Side-chain swaps in an antibody against toxin RelG

The surface this antibody Fv covers on toxin RelG consists of an exposed strand near the N-terminus and neighbouring helices, with hydrophobic side chains bordered by polar and charged ones.

Target sequence: MYKIIFTQRALKDWEKLSRENQNRIAKKLKEYAEEPLKYARKLINPKIGTYRFRIGDYRVIFDVNGENIVILRIGHRKEIYK

Starting antibody: VH: EVQLVESGGGLIQPGGSLRLSCAASGFTFPFTLMSWVRQAPGKGLEWVSVIVADFAIQYADSVKGRFTISRDNSKNTLYLQMSSLRAEDTAVYYCARFRSGTIHYWGQGTMVTVSS VL: DIQMTQSPFTLSASVGDRVTITCRASQSIGNDLNWYQQKPGKAPKLLIYAASSLQSGVPSRFSGSESGTDFTLTISSLQPEDFATYYCQQNYNIQYTFGQGTKVEIK

Co-folded model of the target and the binder:
């Protein structure tokens, strides 16, 4: 099982989310961590990270380091790539 | 008003185990960033661990593999399970709530003494 | 890890003095620096966040500033209740680190 690790930037992103979105994203991240590559897409432009999860209108950008999913950014699809 | 009340400290032999608890009230506890910070007698502050929601966890190198942070959101309680305790783990352990990357709220602390 | 080097370790001052405590980060951390006050037998209390922002309820005699990797806590006119130990702490990355503390003592 992969472990989820937040960067400080991802923690700041997390705290801006509504409680409803925090709950939704937490449930999906726990599910996705069982098989991260099954649910992930590799980003074509890796400027902000290597992979993303899609959770409704939200995106979670991450790298994989060993058995760690390193969360880099969390945000709305309209804002996160800017 | 935010309150954090630690408990579970005490005297323990080296190699022993102890579980600290922190009862939280006055805020919406689930999905918050919670942390443990410790202070050895007469020494400075040392961050121990952080938990985001119930799944994203990081530890200071000095406690990795020996300590486990956890939470029970139904009880608004944060835990620190300590095992393989050493003399250098002797400290007051503070429960802490992060907000905006900063520790805005600290508990009163609970003392753990590891001694033969 | 980001090391926070705090100076002085101990400072003796009189009521009414201007007191300055410095904290140096081992790398650039932007304004991701907090200051805490701790009185004997008590939990720490947040004074300043984001290098220079005063926490609610903290007297205006406290201020913070930054220049590059150097951060300064200033008490413009020391009061009897300000005798305490002061810690800086970086929140730029998650391996949070504190300075070693500055004890402000009455002269």
């Amino acid at each position: 099982m992969y472990k989820i690790i937040f960067t400080q930037r991802a923690l700041k992103d997390w705290e801006k989310l509504s409680r409803e979105n925090q709950n939704r994203i937490a449930k999906k991240l726990k599910e996705y961590a069982e098989e991260p590559l099954k649910y992930a897409r590799k980003l074509i432009n890796p400027k902000i990270g290597t992979y993303r999860f899609r959770i409704g209108d939200y995106r979670v950008i991450f790298d994989v380091n060993g058995e760690n999913i390193v969360i880099l950014r969390i945000g709305h699809r309209k804002e996160i790539y800017k | 008003e935010v309150q954090l009340v630690e408990s579970g400290g005490g005297l323990i032999q080296p190699g022993g185990s102890l579980r600290l608890s922190c009862a939280a009230s006055g805020f919406t506890f689930p999905f918050t960033l919670m942390s443990w910070v410790r202070q050895a007698p007469g020494k400075g502050l040392e961050w121990v661990s952080v938990i985001v929601a119930d799944f994203a966890i990081q530890y200071a190198d000095s406690v990795k593999g020996r300590f486990t942070i956890s939470r029970d959101n139904s009880k608004n309680t944060l835990y620190l399970q300590m095992s393989s305790l050493r003399a250098e783990d002797t400290a007051v352990y503070y429960c802490a709530r992060f907000r905006s990357g900063t520790i805005h709220y600290w508990g009163q602390g609970t003392m753990v003494t590891v001694s033969s | 890890d980001i090391q926070m080097t705090q100076s002085p370790f101990t400072l003796s001052a009189s009521v009414g003095d201007r007191v300055t405590i410095t904290c140096r980060a081992s790398q650039s951390i932007g304004n991701d620096l907090n200051w805490y006050q701790q009185k004997p037998g008590k939990a720490p209390k947040l004074l300043i966040y984001a290098a220079s922002s005063l926490q609610s309820g903290v007297p205006s005699r406290f201020s913070g500033s930054e220049s590059g990797t150097d951060f300064t806590l200033t008490i413009s006119s020391l009061q009897p209740e300000d005798f305490a130990t002061y810690y800086c702490q970086q929140n730029y990355n998650i391996q949070y680190t504190f300075g070693q503390g500055t004890k402000v003592e009455i002269k």

The strand carries I4, I5 and F6, and the helices supply Q8, L11, K12, W14, E15, R19, Q22, N23, A26 and K30. Residues given without a chain are the target's, and antibody numbering runs sequentially along each chain. All structures and outcomes here are computed, and none has been checked by experiment. Each step is compared with the parent, the best design so far, and its swaps are kept only where stated.

What follows from heavy-chain F to V at position 55 and A to G at position 56, with light-chain I to V at position 29? The phenylalanine spans I4, F6, W14, A26, L29 and K30, the alanine meets I4 and F6, and the isoleucine has no lasting target contact. This step is expected to enhance affinity and becomes the parent. Heavy-chain V55 retains F6, A26 and K30, heavy-chain A53 reaches W14, and heavy-chain I57 gains a backbone-to-backbone hydrogen bond with I4. Smaller side chains may let CDR-H2 settle against the strand.

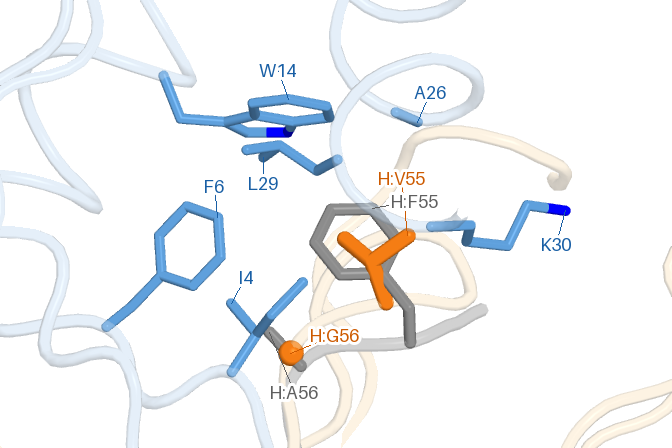
Heavy-chain F to V at position 55 and A to G at position 56 near I4, F6, W14 and K30, with old side chains gray, new ones orange and target residues blue. In every panel, a dashed line is a polar contact in that particular model; only those that persist from model to model count as bonds in the text.

What about heavy-chain F to I at position 31 and D to L at position 54? The phenylalanine touches N23 and bonds to W14 through its backbone, while the aspartate forms a salt bridge with K30. Predicted affinity falls sharply. No reliable pose emerges, so contacts cannot explain it, though leaving K30 without its acidic partner is a plausible cause.

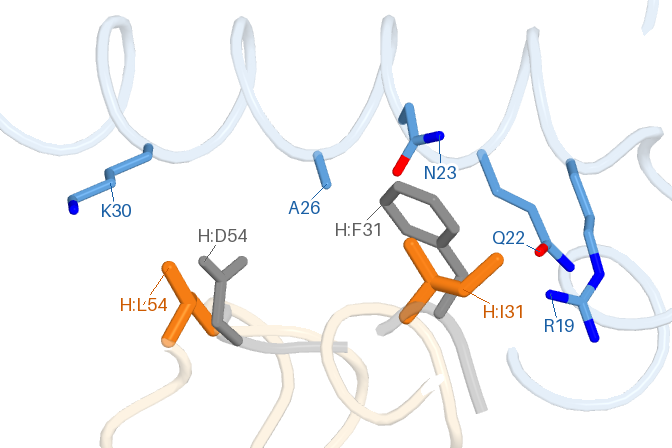
Heavy-chain F to I at position 31 and D to L at position 54, with N23 and K30.

How does the parent take heavy-chain Q to A at position 58 and R to A at position 99, plus light-chain I to Q at position 94? The glutamine grazes I5, the arginine lies against E15, and the isoleucine covers T7, Q8 and L11. The swaps are expected to hurt. Both alanines offer little contact, and light-chain Q94 bonds to the F6 backbone, perhaps a poor exchange for nonpolar packing.

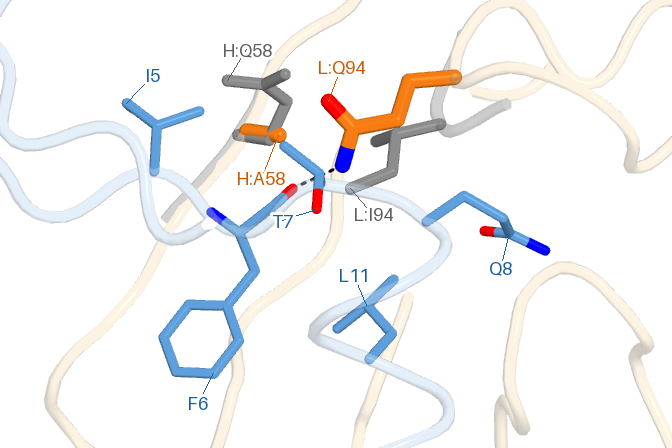
Light-chain I to Q at position 94 and heavy-chain Q to A at position 58, with I5, F6 and Q8.

What happens with heavy-chain A to I at position 53 and V to E at position 55, alongside light-chain I to S at position 94? The alanine touches W14, the valine F6, A26 and K30, and the isoleucine T7, Q8 and L11. A large loss of affinity is expected. Heavy-chain I53 takes over the valine's patch, heavy-chain E55 is left near K3, and the backbone bond to I4 disappears, suggesting a displaced loop. Light-chain S94 only brushes Q8.

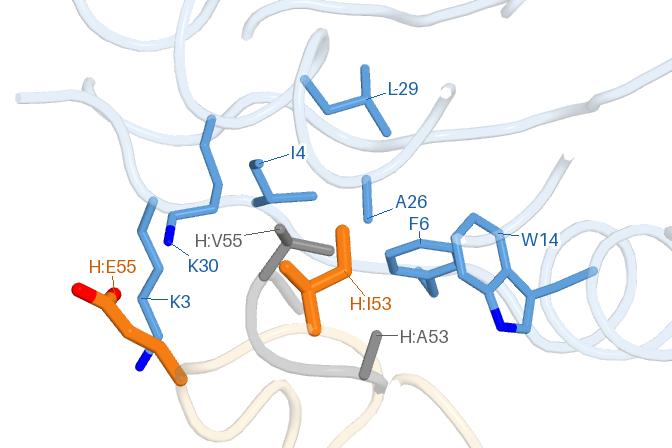
Heavy-chain A to I at position 53 and V to E at position 55, with K3, F6, A26 and K30.

Does anything come of heavy-chain Q to N at position 58 and light-chain Y to K at position 92? The old residues only skim I5 and Q8, respectively. The pair is expected to help and is carried forward. Heavy-chain N58 hydrogen bonds to the F6 backbone, while the lysine stays at the fringe. The shorter amide probably suits the strand's edge, although neither swap is tested alone.

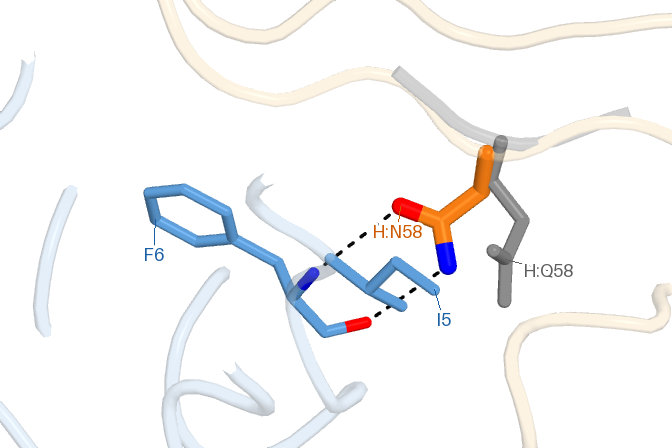
Heavy-chain Q to N at position 58, with I5 and F6.

What do heavy-chain R to S at position 99 and G to Y at position 101 do? In this parent the arginine scarcely meets E15, and the glycine scarcely meets Q8. They are expected to reduce affinity greatly. The tyrosine reaches K12 and E15, but heavy-chain S100 loses hydrogen bonds to Q8 and E15. Bulk in place of glycine may distort CDR-H3.

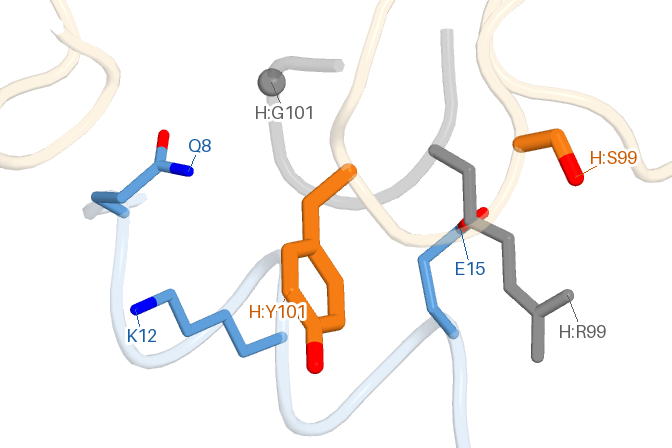
Heavy-chain G to Y at position 101 and R to S at position 99 near Q8, K12 and E15, with the old binder laid onto the new pose.

How about heavy-chain F to Q at position 31 and S to L at position 100? The phenylalanine rests on R19 and N23, and the serine touches K12 and hydrogen bonds to Q8 and E15. Lower affinity is expected. The glutamine bonds to N23 and heavy-chain R99 gains a salt bridge with E15, but the leucine cannot replace the serine's hydroxyl bond to E15. The contacts leave the cause uncertain.

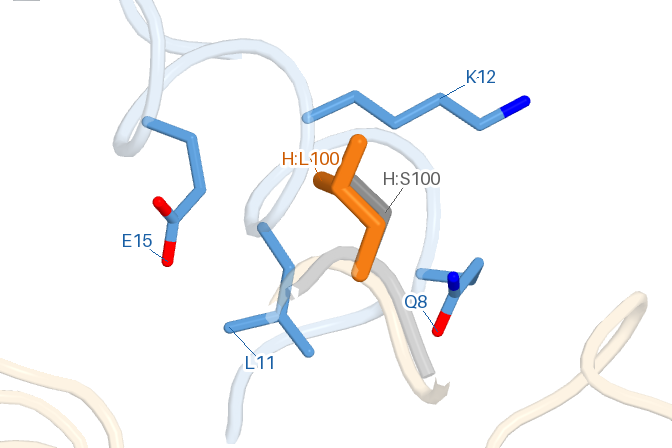
Heavy-chain S to L at position 100, with Q8, K12 and E15.

Where do heavy-chain F to Y at position 31, R to F at position 99 and G to A at position 101 lead? The phenylalanine contacts R19 and N23, while the other two lightly touch E15 and Q8. This combination is expected to hurt badly. Despite a tyrosine bond to N23 and the new phenylalanine against E15, heavy-chain S100 loses its backbone bond to Q8. Again, CDR-H3 may need its glycine.

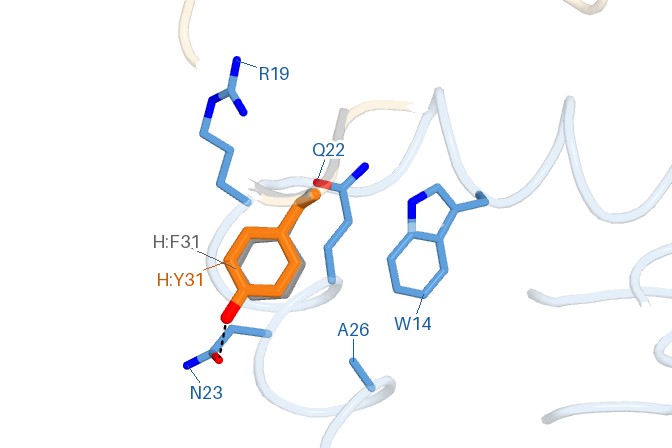
Heavy-chain F to Y at position 31, with R19 and N23.

What is the effect of heavy-chain I to F at position 57 and light-chain Y to R at position 96? The isoleucine pairs its backbone with I4, and the tyrosine leans on Q8 and hydrogen bonds to it. Expected affinity is about the same. Both bonds survive, which may explain the tolerance, although heavy-chain S100 and light-chain N91 lose theirs to Q8.

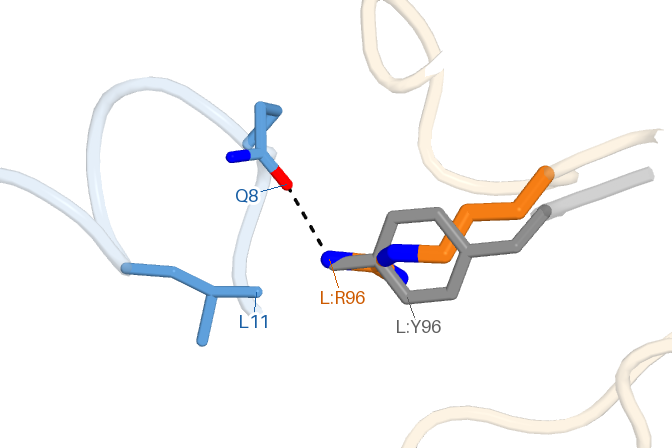
Light-chain Y to R at position 96, with Q8 and L11.

How do heavy-chain T to P at position 28 and F to G at position 31 fare with light-chain I to T at position 94? The threonine touches R19, the phenylalanine R19 and N23, and the isoleucine T7, Q8 and L11. The step is expected to reduce affinity. Packing against R19 and N23 fades, though the glycine backbone bonds to W14, and light-chain T94 no longer reaches L11. Either loss of packing could be responsible.

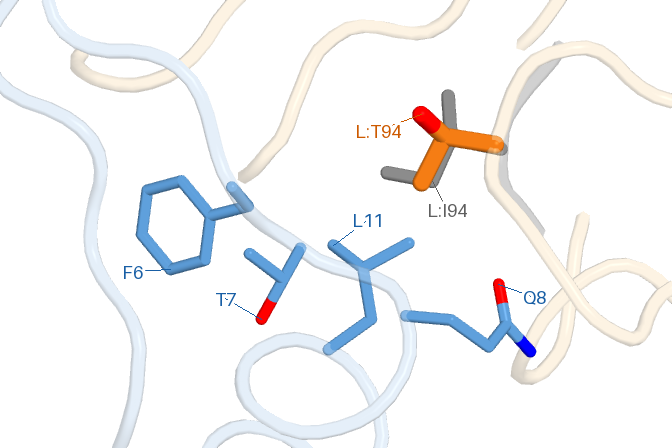
Light-chain I to T at position 94, with T7, Q8 and L11.

What results from heavy-chain T to Q at position 28, V to S at position 55 and R to E at position 99? The threonine meets R19, the valine meets A26 and K30, and the arginine grazes E15. Affinity is expected to drop steeply. The glutamine keeps R19, but the serine leaves the valine's patch and heavy-chain D54 stops packing against K30. Lost hydrophobic contact probably matters, and the glutamate may also repel E15.

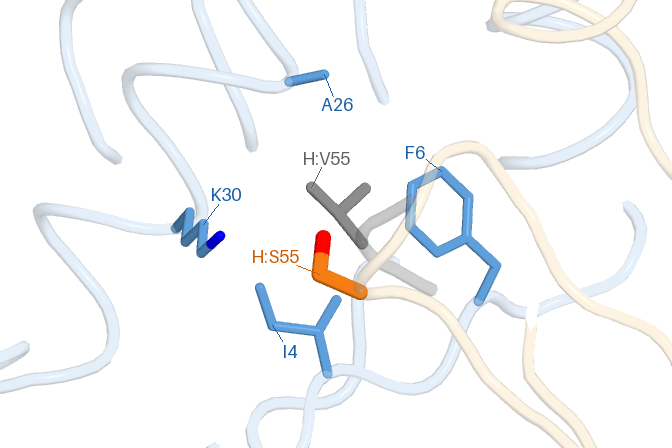
Heavy-chain V to S at position 55, with I4, A26 and K30.

What changes with heavy-chain L to A at position 33 and light-chain D to E at position 32? The leucine presses on L11 and E15, and the aspartate forms a salt bridge with K12. These swaps are expected to enhance affinity, giving a new parent. The alanine makes only slight contact, the glutamate keeps the bridge, and heavy-chain F31 regains its backbone bond to W14. Relieved crowding or a longer reach toward K12 could account for it.

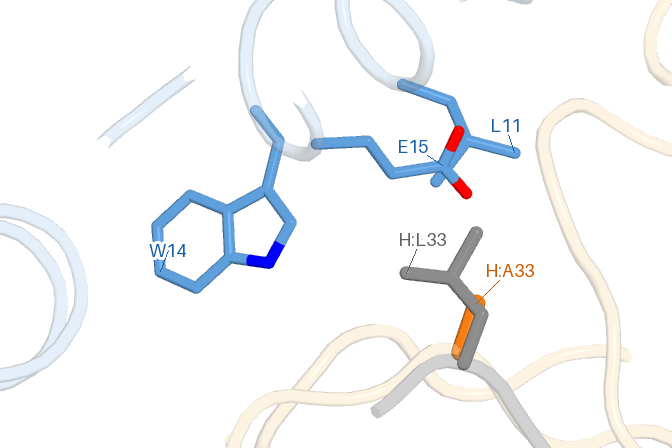
Heavy-chain L to A at position 33, with L11, W14 and E15.

What of heavy-chain F to Y at position 31, V to L at position 52 and G to A at position 56? The phenylalanine touches R19, Q22 and N23 and bonds to W14, the valine sits against F6, L11 and W14, and the glycine skims I4 and F6. Much weaker binding is predicted. The tyrosine keeps only N23 and the leucine loses W14. The alanine meets F6, but heavy-chain V55 and light-chain I94 lose it, suggesting that extra bulk spoils a close fit.

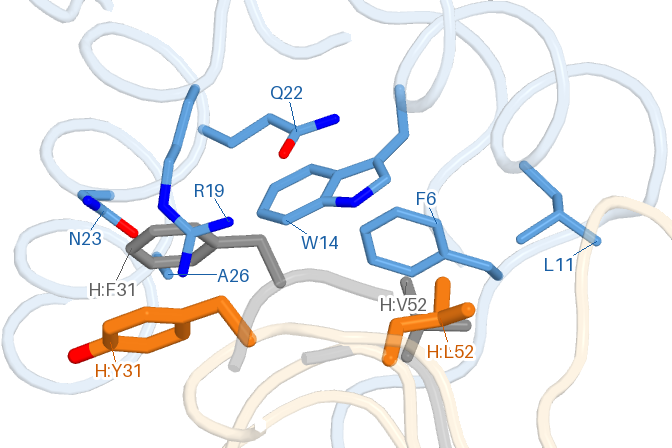
Heavy-chain F to Y at position 31 and V to L at position 52, with F6, L11, W14 and N23.

How does the interface respond to heavy-chain F to W at position 98 and S to M at position 100? The phenylalanine brushes E15, and the serine touches K12 and bonds to Q8 and E15. Little change in affinity is expected. The tryptophan reaches L11, the methionine keeps a backbone bond to E15, and heavy-chain G101 bonds to Q8 and E15. These gains may offset losses that include the bond from heavy-chain N58 to F6.

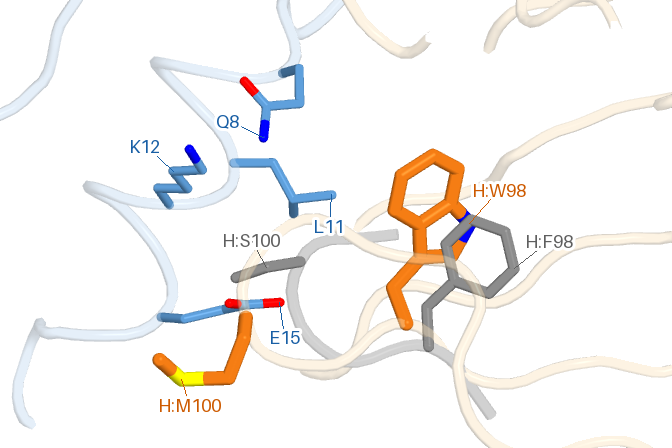
Heavy-chain S to M at position 100 and F to W at position 98, with Q8, L11 and E15.

What if heavy-chain T to P at position 28 and F to G at position 31 come by themselves? The threonine now hydrogen bonds to R19, and the phenylalanine contacts W14, R19, Q22 and N23. Predicted affinity holds roughly level. The proline hardly reaches R19, but the glycine preserves the backbone bond to W14, so these side chains appear dispensable. This points to the light-chain position 94 swap as the earlier liability, although the parent has since changed.

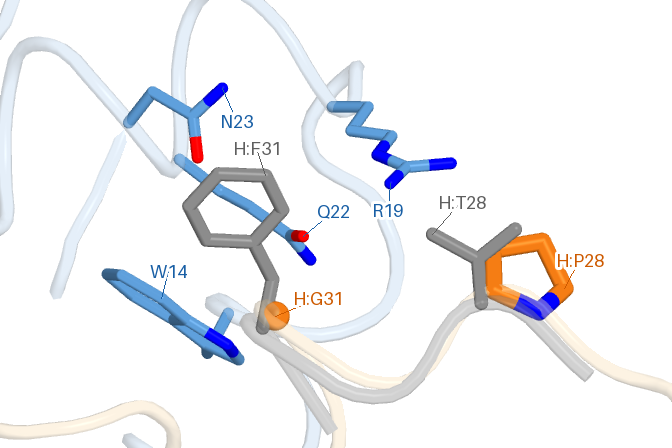
Heavy-chain F to G at position 31 and T to P at position 28, with W14, R19 and N23.

What do heavy-chain V to Y at position 55 and S to N at position 100 bring? The valine lies against F6, A26 and K30, and the serine against Q8, K12 and E15. They are expected to hurt severely. The tyrosine makes broad contact and bonds to the A26 backbone, but heavy-chain D54 loses its K30 salt bridge, perhaps through crowding. The asparagine keeps only K12.

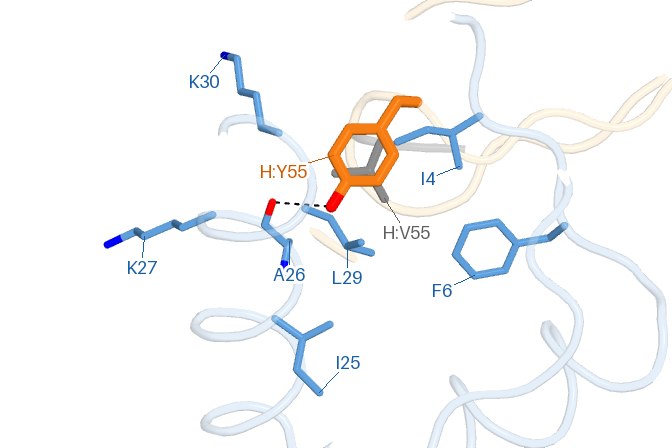
Heavy-chain V to Y at position 55, with I4, A26, L29 and K30.

How do heavy-chain T to I at position 28 and F to L at position 98 work with light-chain N to V at position 91? The threonine bonds to R19, the phenylalanine grazes E15, and the asparagine's backbone bonds to Q8. The expected effect is negligible. The isoleucine still touches R19 and the leucine remains peripheral. The valine keeps the Q8 bond, presumably because it needs only the backbone.

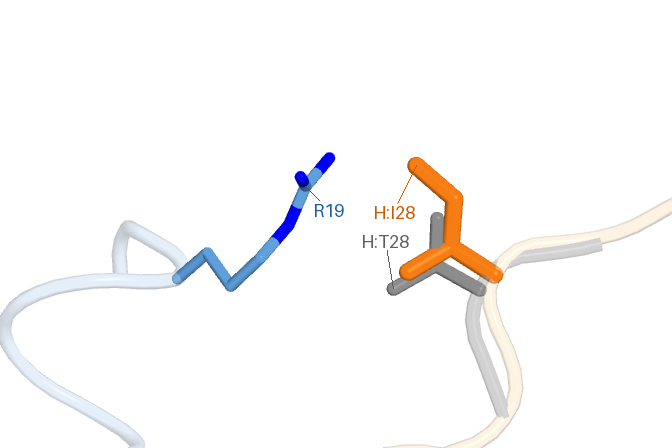
Heavy-chain T to I at position 28, with R19.

What comes of heavy-chain F to V at position 31 and R to I at position 99? The phenylalanine contacts W14, R19, Q22 and N23, while the arginine just reaches E15. Affinity is expected to stay much as it is. The valine keeps all but R19, and the isoleucine rests on E15 as heavy-chain S100 loses its bonds there. Neither original side chain seems essential.

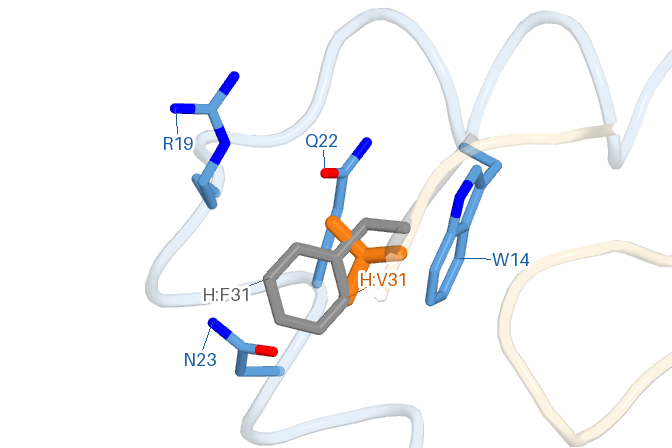
Heavy-chain F to V at position 31, with W14, R19, Q22 and N23.

The best design overall is the last parent, which has a confidently modelled interface and is expected to bind far better than the start. It carries heavy-chain A33, V55, G56 and N58, and light-chain V29, E32 and K92.

Final antibody: VH: EVQLVESGGGLIQPGGSLRLSCAASGFTFPFTAMSWVRQAPGKGLEWVSVIVADVGINYADSVKGRFTISRDNSKNTLYLQMSSLRAEDTAVYYCARFRSGTIHYWGQGTMVTVSS VL: DIQMTQSPFTLSASVGDRVTITCRASQSVGNELNWYQQKPGKAPKLLIYAASSLQSGVPSRFSGSESGTDFTLTISSLQPEDFATYYCQQNKNIQYTFGQGTKVEIK

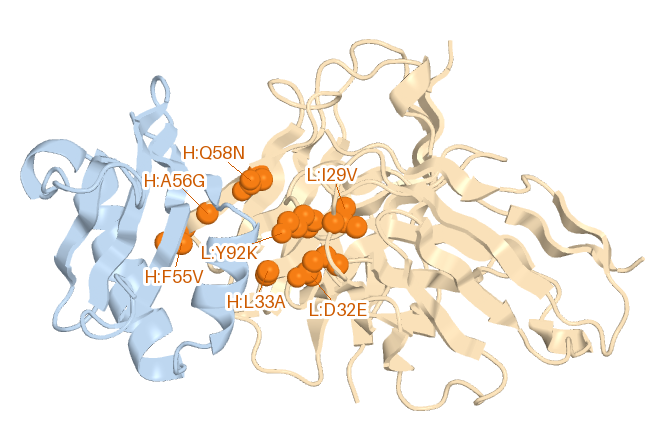
The whole final complex, with the target pale blue, the binder pale orange and side chains that differ from the start as orange spheres.

The predictions favor a compact CDR-H2 against the hydrophobic patch around F6, W14 and A26: valine at heavy-chain positions 52 and 55, alanine at 53 and glycine at 56. Along the strand, they favor a backbone bond from heavy-chain position 57 to I4, asparagine at heavy-chain position 58, and nonpolar isoleucine at light-chain position 94. Acidic heavy-chain D54 and light-chain E32 suit K30 and K12. Near L11, Q8 and E15, they favor small heavy-chain A33 and G101, with hydrogen bonds from CDR-H3 and CDR-L3. Heavy-chain positions 28, 31, 98 and 99 allow some variety.

Because swaps always come in groups, the cautions are inferences. The predictions disfavor polar or aromatic residues at heavy-chain position 55, added bulk elsewhere at the CDR-H2 tip or at heavy-chain position 101, tyrosine at heavy-chain position 31, polar residues at light-chain position 94, and leaving K30 without an acidic partner.